# An antibody Fv against an Aerococcus cold shock protein

## The starting design and its pose

The starting design was an antibody Fv that sat with its heavy-chain loops across the β-sheet face of a CspA-family cold shock protein from Aerococcus.

Target: MRQYYGIVDSYDEKKGFGFISLPDFPFEEDVFVHASAIQATGQEALIPEQAVRFSIVEGHSGPQAVNVQNDD

Starting design: VH: QVQLQQSGAEVKKPGSSVKVSCKASGGTFSDATISWVRQAPGQGLEWMGGIIVEYDFTNYAQKFQGRVTITADESTSTAYMELSSLRSEDTAVYYCAQQEEDSLALAYWGKGTLVTVSS VL: SYVLTQPPSASGTPGQRVAISCSGSNSNLGKYDVHWYQQLPGAAPKLLIYSNNERASGVPDRFSGSNSGTSASLAISRLQSEDEADYYCAADDKSQGAAVFGGGTKVTVL

The two are predicted to dock like this:
């Protein structure tokens, strides 16, 4: 799968989802991320402004992040 | 207040499938997160999976992965849970429940749907 | 996956205080919000306590919850005969993207 660089725009820990912006594609919509897509190693929640690498799959209501990892 | 009305009891043969409906009223369905929870006779509560309606995002308990499908129809404000390859140990009451807006707590519950799997 | 453990039963006489514990499969329950559900005989579960200590609408103040960081507790003060029910703790297992229920505690009013 192609990997993308992203910046976490928002993440709601209580609801377990958020959005990742794509700085390399500034006119593209933010990508939905659910807690279950976060790679389990050392990370259980995302933080606004966090740099991530992830892949995109096409969901019914738009793109969704998978295999989200901290970038560095 | 949100009210959840579930479809009626079903009797099924092993190896078949069941699809239980859950119609929501009294809220904004597109904003809902709906979970499915089952309870075998004399046993505890078991989370099966859920759907975030707005994003059509489903997540399933590992135990049910590959056998359960959860869907939502916004035009009818109805969620569905389909369980395939039924076995006798799938005999249970199946509940739908809706999360409160500001927590993961299941604030609103349907009355349950009894599914009996027998030969 | 994360497991929540409750005693299978608890009992008291009318007017007494009963407490139900809920412990996780690791010592870090304080990172979770714990919820409590009441299930009366023959009924669907009902949300009782959410976010560790917040009472749901219509729940009497004799029900209270706490999370010490290593375990959670539901307390029922001034126990009444109508409190005879099964009680479940729950938390979200975010590493699995799943909700987790404890095994339940049957409360008997003697």
């Amino acid at each position: 799968m192609r990997q993308y660089y992203g910046i976490v725009d928002s993440y709601d820990e209580k609801k377990g989802f958020g959005f990742i912006s794509l700085p390399d594609f500034p006119f593209e919509e933010d990508v939905f991320v659910h807690a279950s897509a976060i790679q389990a190693t050392g990370q259980e929640a995302l933080i606004p402004e966090q740099a991530v690498r992830f892949s995109i799959v096409e969901g019914h209501s738009g793109p969704q992040a998978v295999n989200v990892q901290n970038d560095d | 207040q949100v009210q959840l009305q579930q479809s009626g009891a079903e009797v099924k043969k092993p190896g078949s499938s069941v699809k239980v409906s859950c119609k929501a009223s009294g809220g904004t369905f597109s904003d809902a997160t709906i979970s499915w929870v089952r309870q075998a006779p004399g046993q505890g509560l078991e989370w099966m999976g859920g759907i975030i309606v707005e994003y059509d995002f489903t997540n399933y308990a590992q135990k049910f992965q590959g056998r359960v499908t959860i869907t939502a129809d916004e035009s009818t404000s109805t969620a569905y849970m389909e369980l395939s390859s039924l076995r006798s140990e799938d005999t249970a009451v199946y509940y739908c429940a809706q999360q409160e807006e500001d927590s993961l707590a299941l604030a609103y519950w349907g009355k349950g749907t009894l599914v009996t799997v027998s030969s | 996956s994360y497991v929540l453990t409750q005693p299978p039963s608890a009992s008291g006489t009318p007017g007494q205080r009963v407490a139900i514990s809920c412990s996780g499969s690791n010592s870090n329950l304080g990172k979770y919000d714990v919820h409590w559900y009441q299930q009366l005989p023959g009924a669907a579960p009902k949300l009782l306590i959410y976010s560790n200590n917040e009472r749901a609408s219509g729940v009497p103040d004799r029900f209270s919850g706490s999370n010490s960081g290593t375990s959670a507790s539901l307390a029922i003060s001034r126990l009444q005969s109508e409190d005879e029910a099964d009680y479940y703790c729950a938390a979200d297992d975010k590493s699995q993207g799943a909700a987790v229920f404890g095994g339940g505690t049957k409360v008997t009013v003697l």

Binder residues carry H: or L: for the heavy or light chain, numbered sequentially along each, and target residues have no prefix. All structures and binding effects here were computed, and only experiments could confirm them.

In CDR-H2, H:Ile52, H:Tyr55 and H:Phe57 covered an aromatic patch formed by Phe17, Phe19, Phe32 and His34, while H:Asp56 rested against His60. H:Leu104 in CDR-H3 lay along Lys14 and Lys15, and L:Lys94 in CDR-L3 reached the backbone of Glu13. Each variant was built on the best design up to that point, called the parent sequence, and compared with it.

## The loop from Glu13 to Lys15 and its surroundings

The first variant put glutamate in place of H:Gln99, which had no stable contact, and valine in place of L:Lys94, which hydrogen-bonded to the Glu13 backbone. Its predicted binding was judged better, and both changes were carried forward. H:Glu99 formed a salt bridge with Lys15, which also gained backbone hydrogen bonds with H:Glu100 and H:Ser103, while L:Val94 only grazed Ala35 and Ser36. Pairing an acid with Lys15 plausibly outweighed the lost bond.

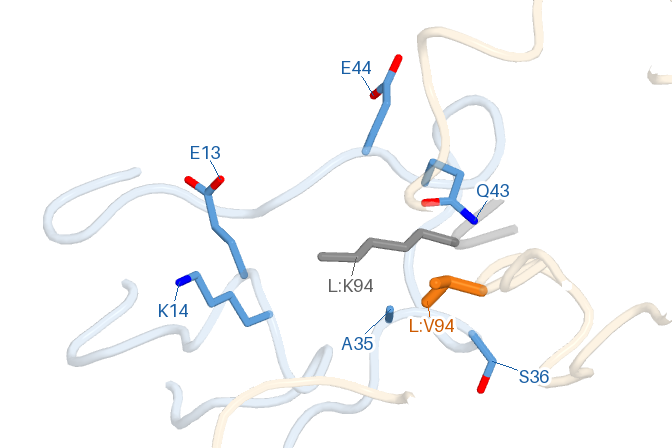
Valine in place of L:Lys94 near Glu13, Ala35 and Ser36, with the old side chain gray, the new one orange and target residues blue. Dashes in these pictures mark polar contacts in a single prediction; the text counts only contacts that most of the models share.

Next came valine in place of H:Phe57, arginine in place of H:Ser103 and threonine in place of L:Val94. The old residues had, respectively, covered Phe32 and His34, bonded to Lys15, and brushed Ala35 and Ser36. In the prediction, this binder greatly underperformed the parent sequence. It could not be placed reliably, so its contacts were unknown, but losing an aromatic ring and bringing a positive charge near Lys15 were both possible costs.

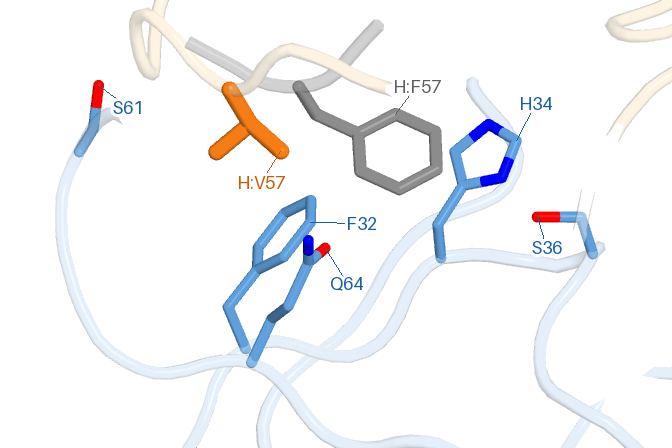
Valine in place of H:Phe57, with Phe32 and His34.

Histidine in place of L:Lys31, which had no lasting contact, was paired with lysine in place of L:Val94, beside Ala35 and Ser36. The pair amounted to a predicted downgrade. L:His31 stayed clear of the target, and L:Lys94 skimmed Glu13, Ala35 and Ser36 without recovering its hydrogen bond. H:Glu101 gained a backbone bond with Lys15, so the contacts did not readily explain the loss.

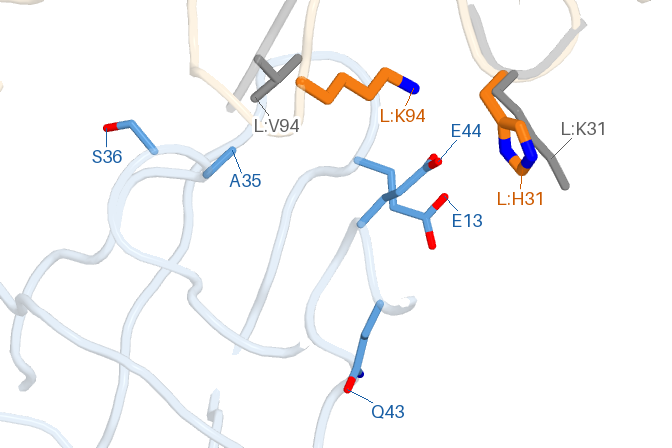
Lysine in place of L:Val94 and histidine in place of L:Lys31, with Glu13, Ala35 and Ser36.

## The aromatic patch and its rim

Isoleucine went in place of H:Tyr55, which lay against Phe17, Phe19 and Phe32, and alanine in place of H:Glu101, which just reached Lys15. Against the parent sequence, modelled binding came out worse. No dependable pose emerged. Isoleucine may have been too small to span the three rings, and an acid near Lys15 was also gone.

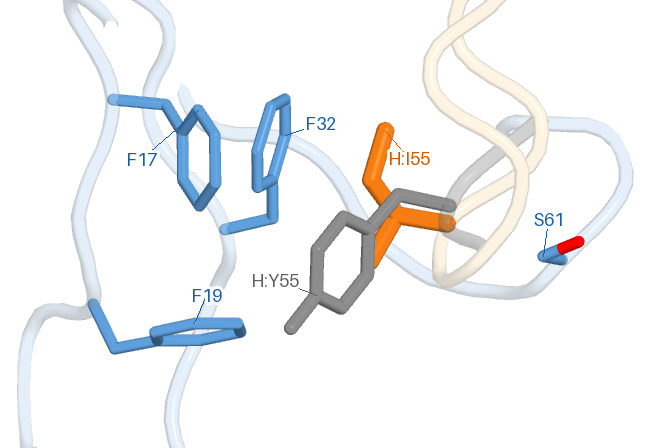
Isoleucine in place of H:Tyr55, with Phe17, Phe19 and Phe32.

Another variant had methionine in place of H:Asn59, aspartate in place of L:Tyr32 and lysine in place of L:Ser95. The asparagine had lightly touched His34 and the serine Ser36, while the tyrosine had no persistent contact. This binder was predicted to outperform the parent sequence by a wide margin, and all three changes were kept.

H:Met59 settled against His34, L:Lys95 hydrogen-bonded to the Ile38 backbone, and H:Tyr55 gained a backbone hydrogen bond with Gln64. L:Asp32 remained off the target. The longer side chains probably reached surface that the short ones had missed, though their shares could not be separated.

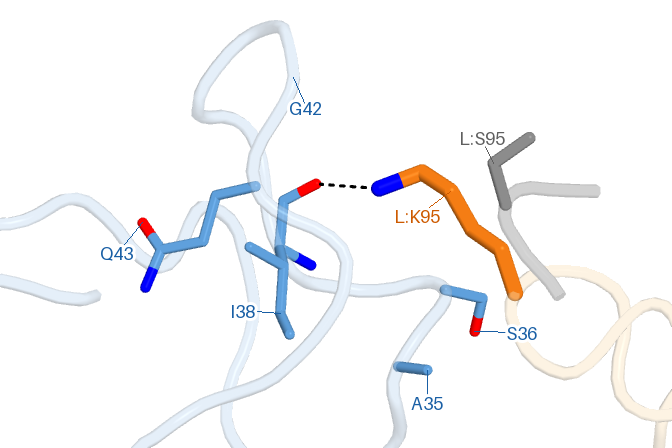
Lysine in place of L:Ser95, with Ser36 and Ile38.

Arginine in place of H:Tyr55, glutamine in place of H:Asp56 and tyrosine in place of H:Ser103 were then tried together. These positions had contacted the three phenylalanines and Gln64, His60, and Lys15, respectively. The set was a large downgrade to computed binding. Its pose was uncertain, but a charged arginine seemed a poor substitute for a ring on so hydrophobic a surface.

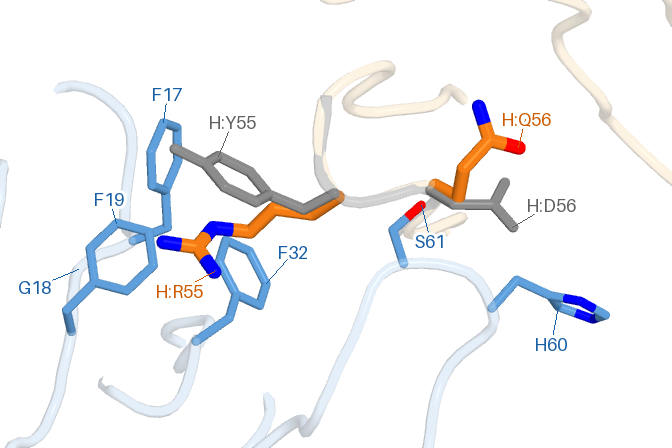
Arginine in place of H:Tyr55 and glutamine in place of H:Asp56, laid onto the parent sequence's pose near Phe17, Phe19, Phe32 and His60.

Both rings over the patch were changed at once, with tryptophan in place of H:Tyr55, on the phenylalanines, and isoleucine in place of H:Phe57, on Phe32 and His34. Predicted binding was judged far worse. H:Trp55 kept Phe32 but traded Phe17 and Phe19 for Ser61 and Gly62, while H:Ile57 met Phe32, His34 and Gln64. H:Ile52 moved from Phe17 to His34, and H:Glu54 engaged Ser61. The loop had apparently slid, uncovering part of the patch.

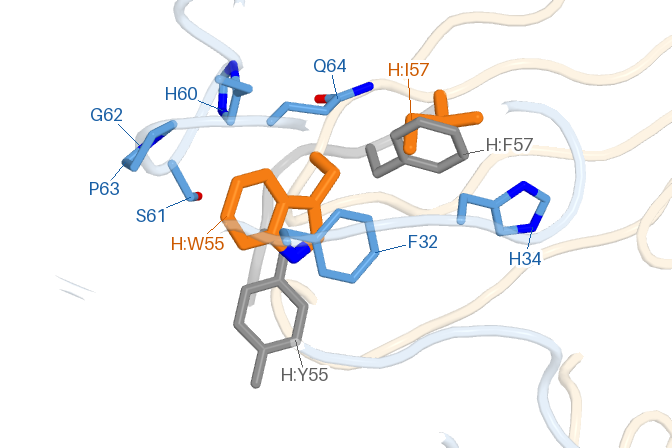
Tryptophan in place of H:Tyr55 and isoleucine in place of H:Phe57, with Phe32, His34, Ser61 and Gly62.

Glutamine in place of H:Phe57, the partner of Phe32 and His34, was combined with tyrosine in place of H:Ser103, which bonded to Lys15. The modelled binder fell far short of the parent sequence and had no trustworthy pose. A polar amide probably replaced the ring poorly, and tyrosine may have crowded Lys15.

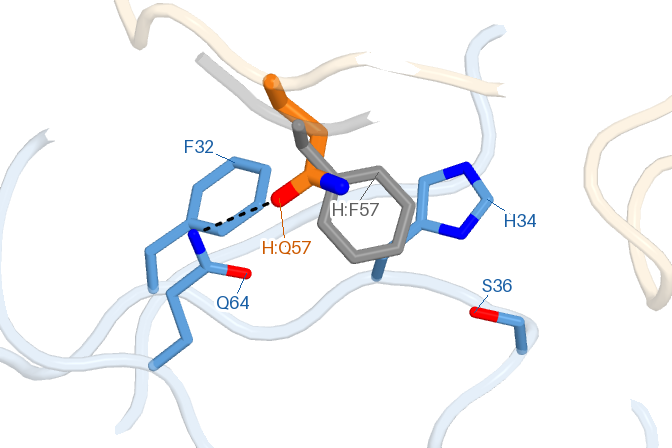
Glutamine in place of H:Phe57, with Phe32 and His34.

## CDR-L3 and the stretch from His34 to Ala40

By this point L:Val94 loosely bordered Glu13 through Gly16, His34 and Ala35, and L:Lys95 held the Ile38 backbone. Lysine in place of L:Val94 and serine in place of L:Lys95 restored the starting pair. This counted as a step down in expected binding. L:Lys94 grazed Glu13, Ala35 and Glu44, and L:Ser95 only Ala35 and Ser36. The Ile38 bond was lost, suggesting that it mattered which position held the lysine.

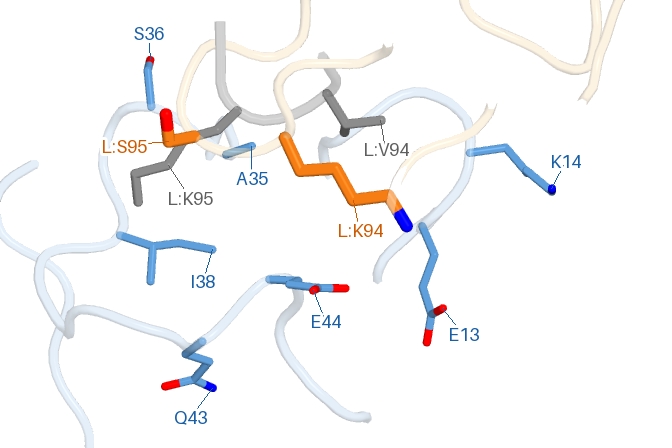
Serine in place of L:Lys95 and lysine in place of L:Val94, with Glu13, Ala35, Ser36 and Ile38.

From the same contacts, leucine went in place of L:Val94 and arginine in place of L:Lys95. The variant's computed binding was rated better, and it became the parent sequence. L:Leu94 kept valine's light contacts, while L:Arg95 retained the Ile38 bond and also lay against Ala40. H:Tyr55 lost its bond with Gln64. Arginine's longer reach and flat guanidinium group were a plausible source of the gain, although leucine may have contributed.

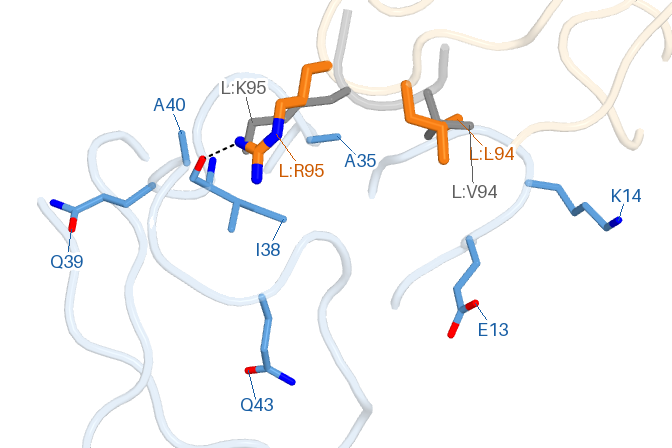
Arginine in place of L:Lys95 and leucine in place of L:Val94, with Ala35, Ile38 and Ala40.

The following variant had phenylalanine in place of H:Tyr55, on the three phenylalanines, tryptophan in place of L:Leu94, loosely between Glu13 and Ala35, and threonine in place of L:Gly97, which brushed His34. It was predicted to underperform the parent sequence heavily. H:Phe55 kept the aromatic contacts and L:Trp94 pressed against Lys15, Gly16 and Ala35, but L:Thr97 had no stable contact and L:Arg95 lost its Ile38 bond. The added bulk may have displaced CDR-L3.

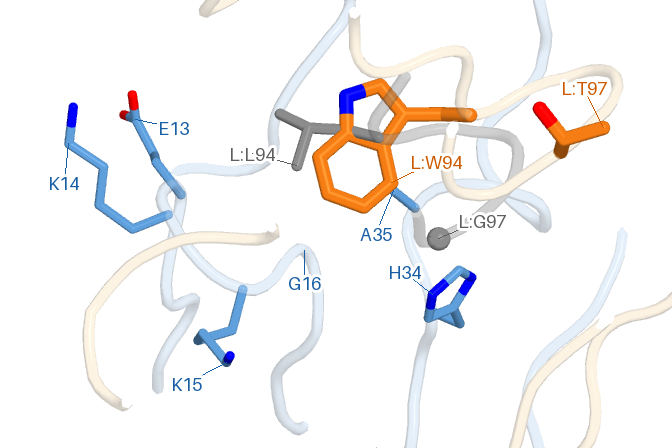
Tryptophan in place of L:Leu94 and threonine in place of L:Gly97, with Lys15, Gly16, His34 and Ala35.

## The His60 edge and other polar contacts

Lysine in place of H:Asp56, against His60, came with leucine in place of both H:Glu100, whose backbone bond involved Lys15, and L:Gly97, at the fringe of His34. Together they made a steep predicted downgrade. With no reliable pose, the cause stayed open, though the changes removed two acids near basic residues and added bulk at a glycine.

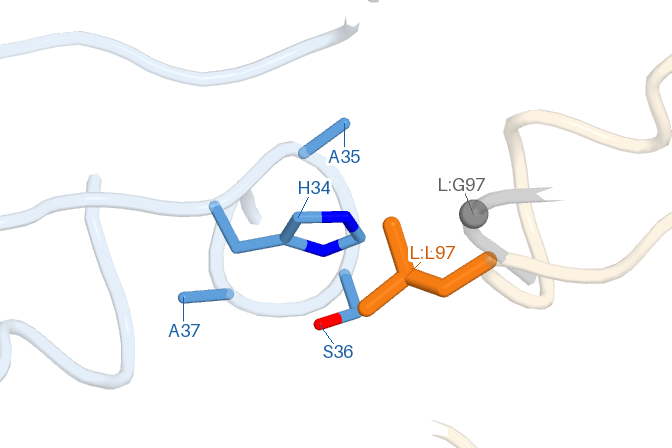
Leucine in place of L:Gly97, laid onto the parent sequence's pose near His34 and Ala35.

Lysine in place of H:Asp56, beside His60, was also tried with methionine in place of L:Arg95, which held Ile38 and Ala40. Binding in the model was judged much worse. H:Lys56 still met His60, but L:Met95 turned to Glu44. Methionine cannot donate a side-chain hydrogen bond to the Ile38 backbone, a likely cost alongside the charge reversal at H:56.

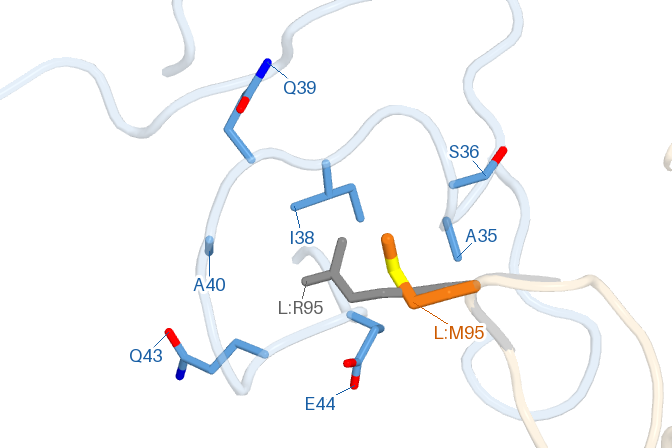
Methionine in place of L:Arg95, with Ile38, Ala40 and Glu44.

Three conservative changes followed: leucine in place of H:Ile52, on Phe17, and asparagine in place of both H:Asp56, on His60, and L:Asp33, then salt-bridged to Lys14. The binder was expected to underperform the parent sequence. H:Leu52 reached Phe17 and Phe32, and H:Asn56 stayed on His60, but L:Asn33 lost touch with the target. The missing salt bridge was the most evident explanation.

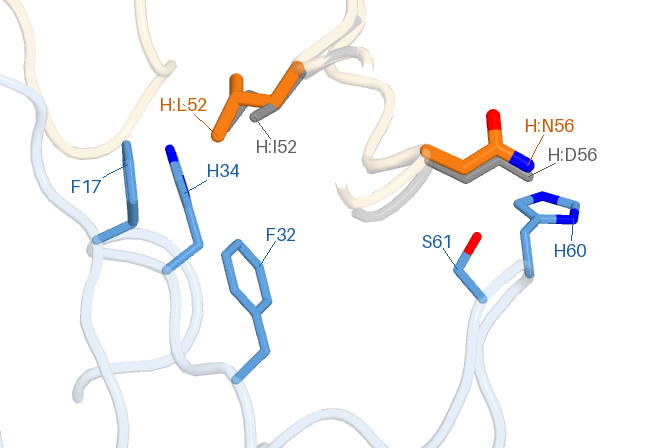
Leucine in place of H:Ile52 and asparagine in place of H:Asp56, with Phe17, Phe32 and His60.

Tyrosine in place of H:Asp56, next to His60, was joined by threonine in place of L:Leu94, which skirted Glu13 through Gly16, His34 and Ala35. The result was a downgrade to predicted binding. H:Tyr56 kept His60, while L:Thr94 brushed only Ala35 and Glu44. Either the lost acid or the thinner contact at L:94 could have been responsible.

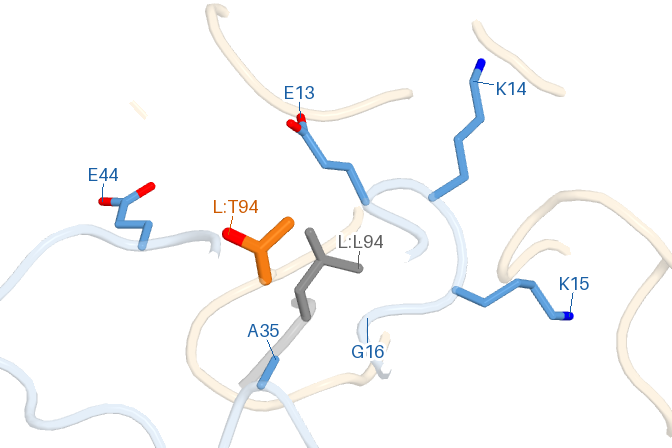
Threonine in place of L:Leu94, with Glu13, Lys15, Ala35 and Glu44.

## Around His34 and Glu44

One variant carried lysine in place of L:Glu54, which had no regular contact, serine in place of L:Arg95, on Ile38 and Ala40, and lysine in place of L:Gln96, which grazed His34. Its computed binding was judged far below that of the parent sequence. Neither lysine engaged the target, and L:Ser95 only skimmed Ala35 and Ser36. Serine again appeared too short to reach Ile38.

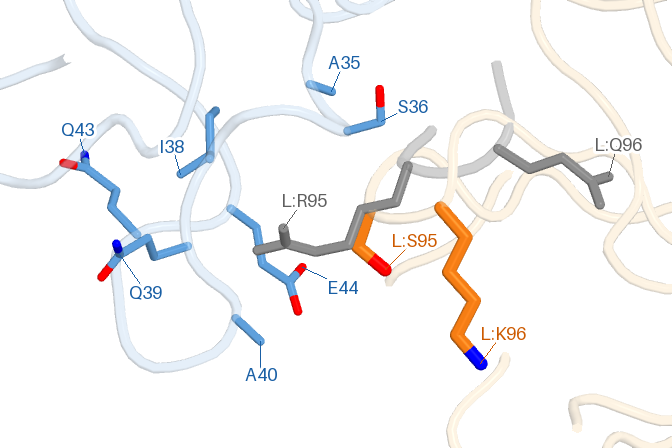
Serine in place of L:Arg95 and lysine in place of L:Gln96, with Ala35, Ser36, Ile38 and Ala40.

Phenylalanine went in place of both H:Tyr55, on the aromatic patch, and L:Leu94, loosely between Glu13 and Ala35, with asparagine in place of H:Met59, by then only brushing His34. The binder trailed the parent sequence badly in the prediction. H:Phe55 and H:Asn59 kept their predecessors' contacts, but L:Phe94 swung to Glu44. L:Arg95 gained backbone bonds with Ser36 and Ala40, while L:Asp32 came close to Glu44. The light chain seemed to have shifted, bringing two negative charges together.

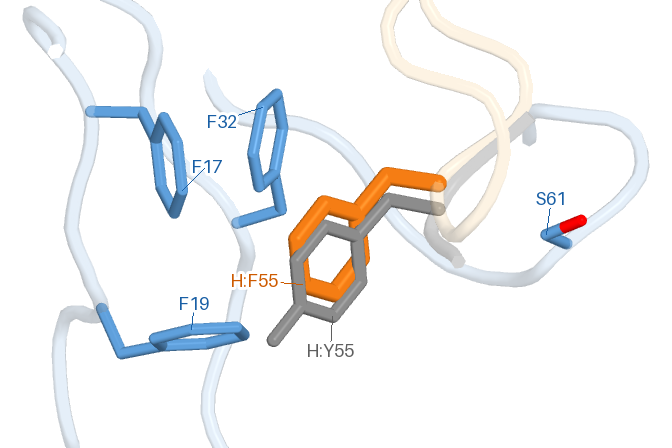
Phenylalanine in place of H:Tyr55, with Phe17, Phe19 and Phe32.

## The final design

The best design overall was the variant that introduced L:Leu94 and L:Arg95, and it also carried H:Met59, H:Glu99 and L:Asp32. It was predicted to bind far better than the starting design, with a confidently modelled interface.

Final design: VH: QVQLQQSGAEVKKPGSSVKVSCKASGGTFSDATISWVRQAPGQGLEWMGGIIVEYDFTMYAQKFQGRVTITADESTSTAYMELSSLRSEDTAVYYCAQEEEDSLALAYWGKGTLVTVSS VL: SYVLTQPPSASGTPGQRVAISCSGSNSNLGKDDVHWYQQLPGAAPKLLIYSNNERASGVPDRFSGSNSGTSASLAISRLQSEDEADYYCAADDLRQGAAVFGGGTKVTVL

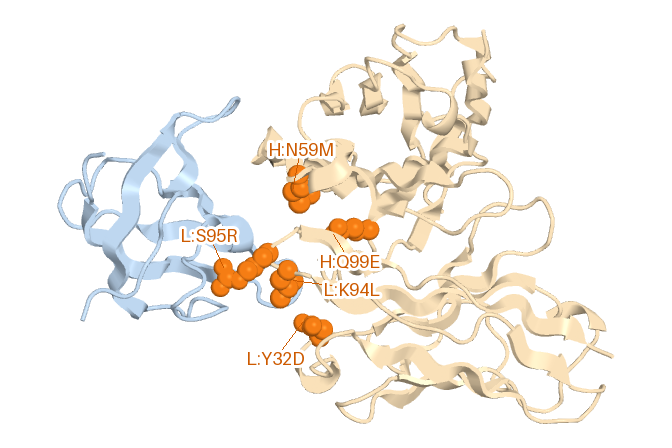
The whole final complex, with the target pale blue, the binder pale orange and side chains that differ from the start as orange spheres.

## What the target wants from a binder

The predictions favored H:Tyr55 and H:Phe57 as aromatic cover for Phe17, Phe19, Phe32 and His34, supported by H:Ile52. They favored acids facing the target's lysines, with H:Glu99 at Lys15 and L:Asp33 at Lys14, and with H:Glu100, H:Ser103 and H:Leu104 also holding Lys15. At L:95 they preferred a long, basic hydrogen-bond donor that reached the Ile38 backbone, with arginine also covering Ala40. Beside it, a medium aliphatic residue such as leucine or valine suited L:94.

Variants fared worse in the models when they replaced either CDR-H2 ring or H:Asp56, enlarged H:Ser103 or L:Gly97, put an aromatic or polar residue at L:94, or put serine or methionine at L:95. Every variant combined several changes, so these preferences were inferred from recurring patterns, and none was established for a single residue alone.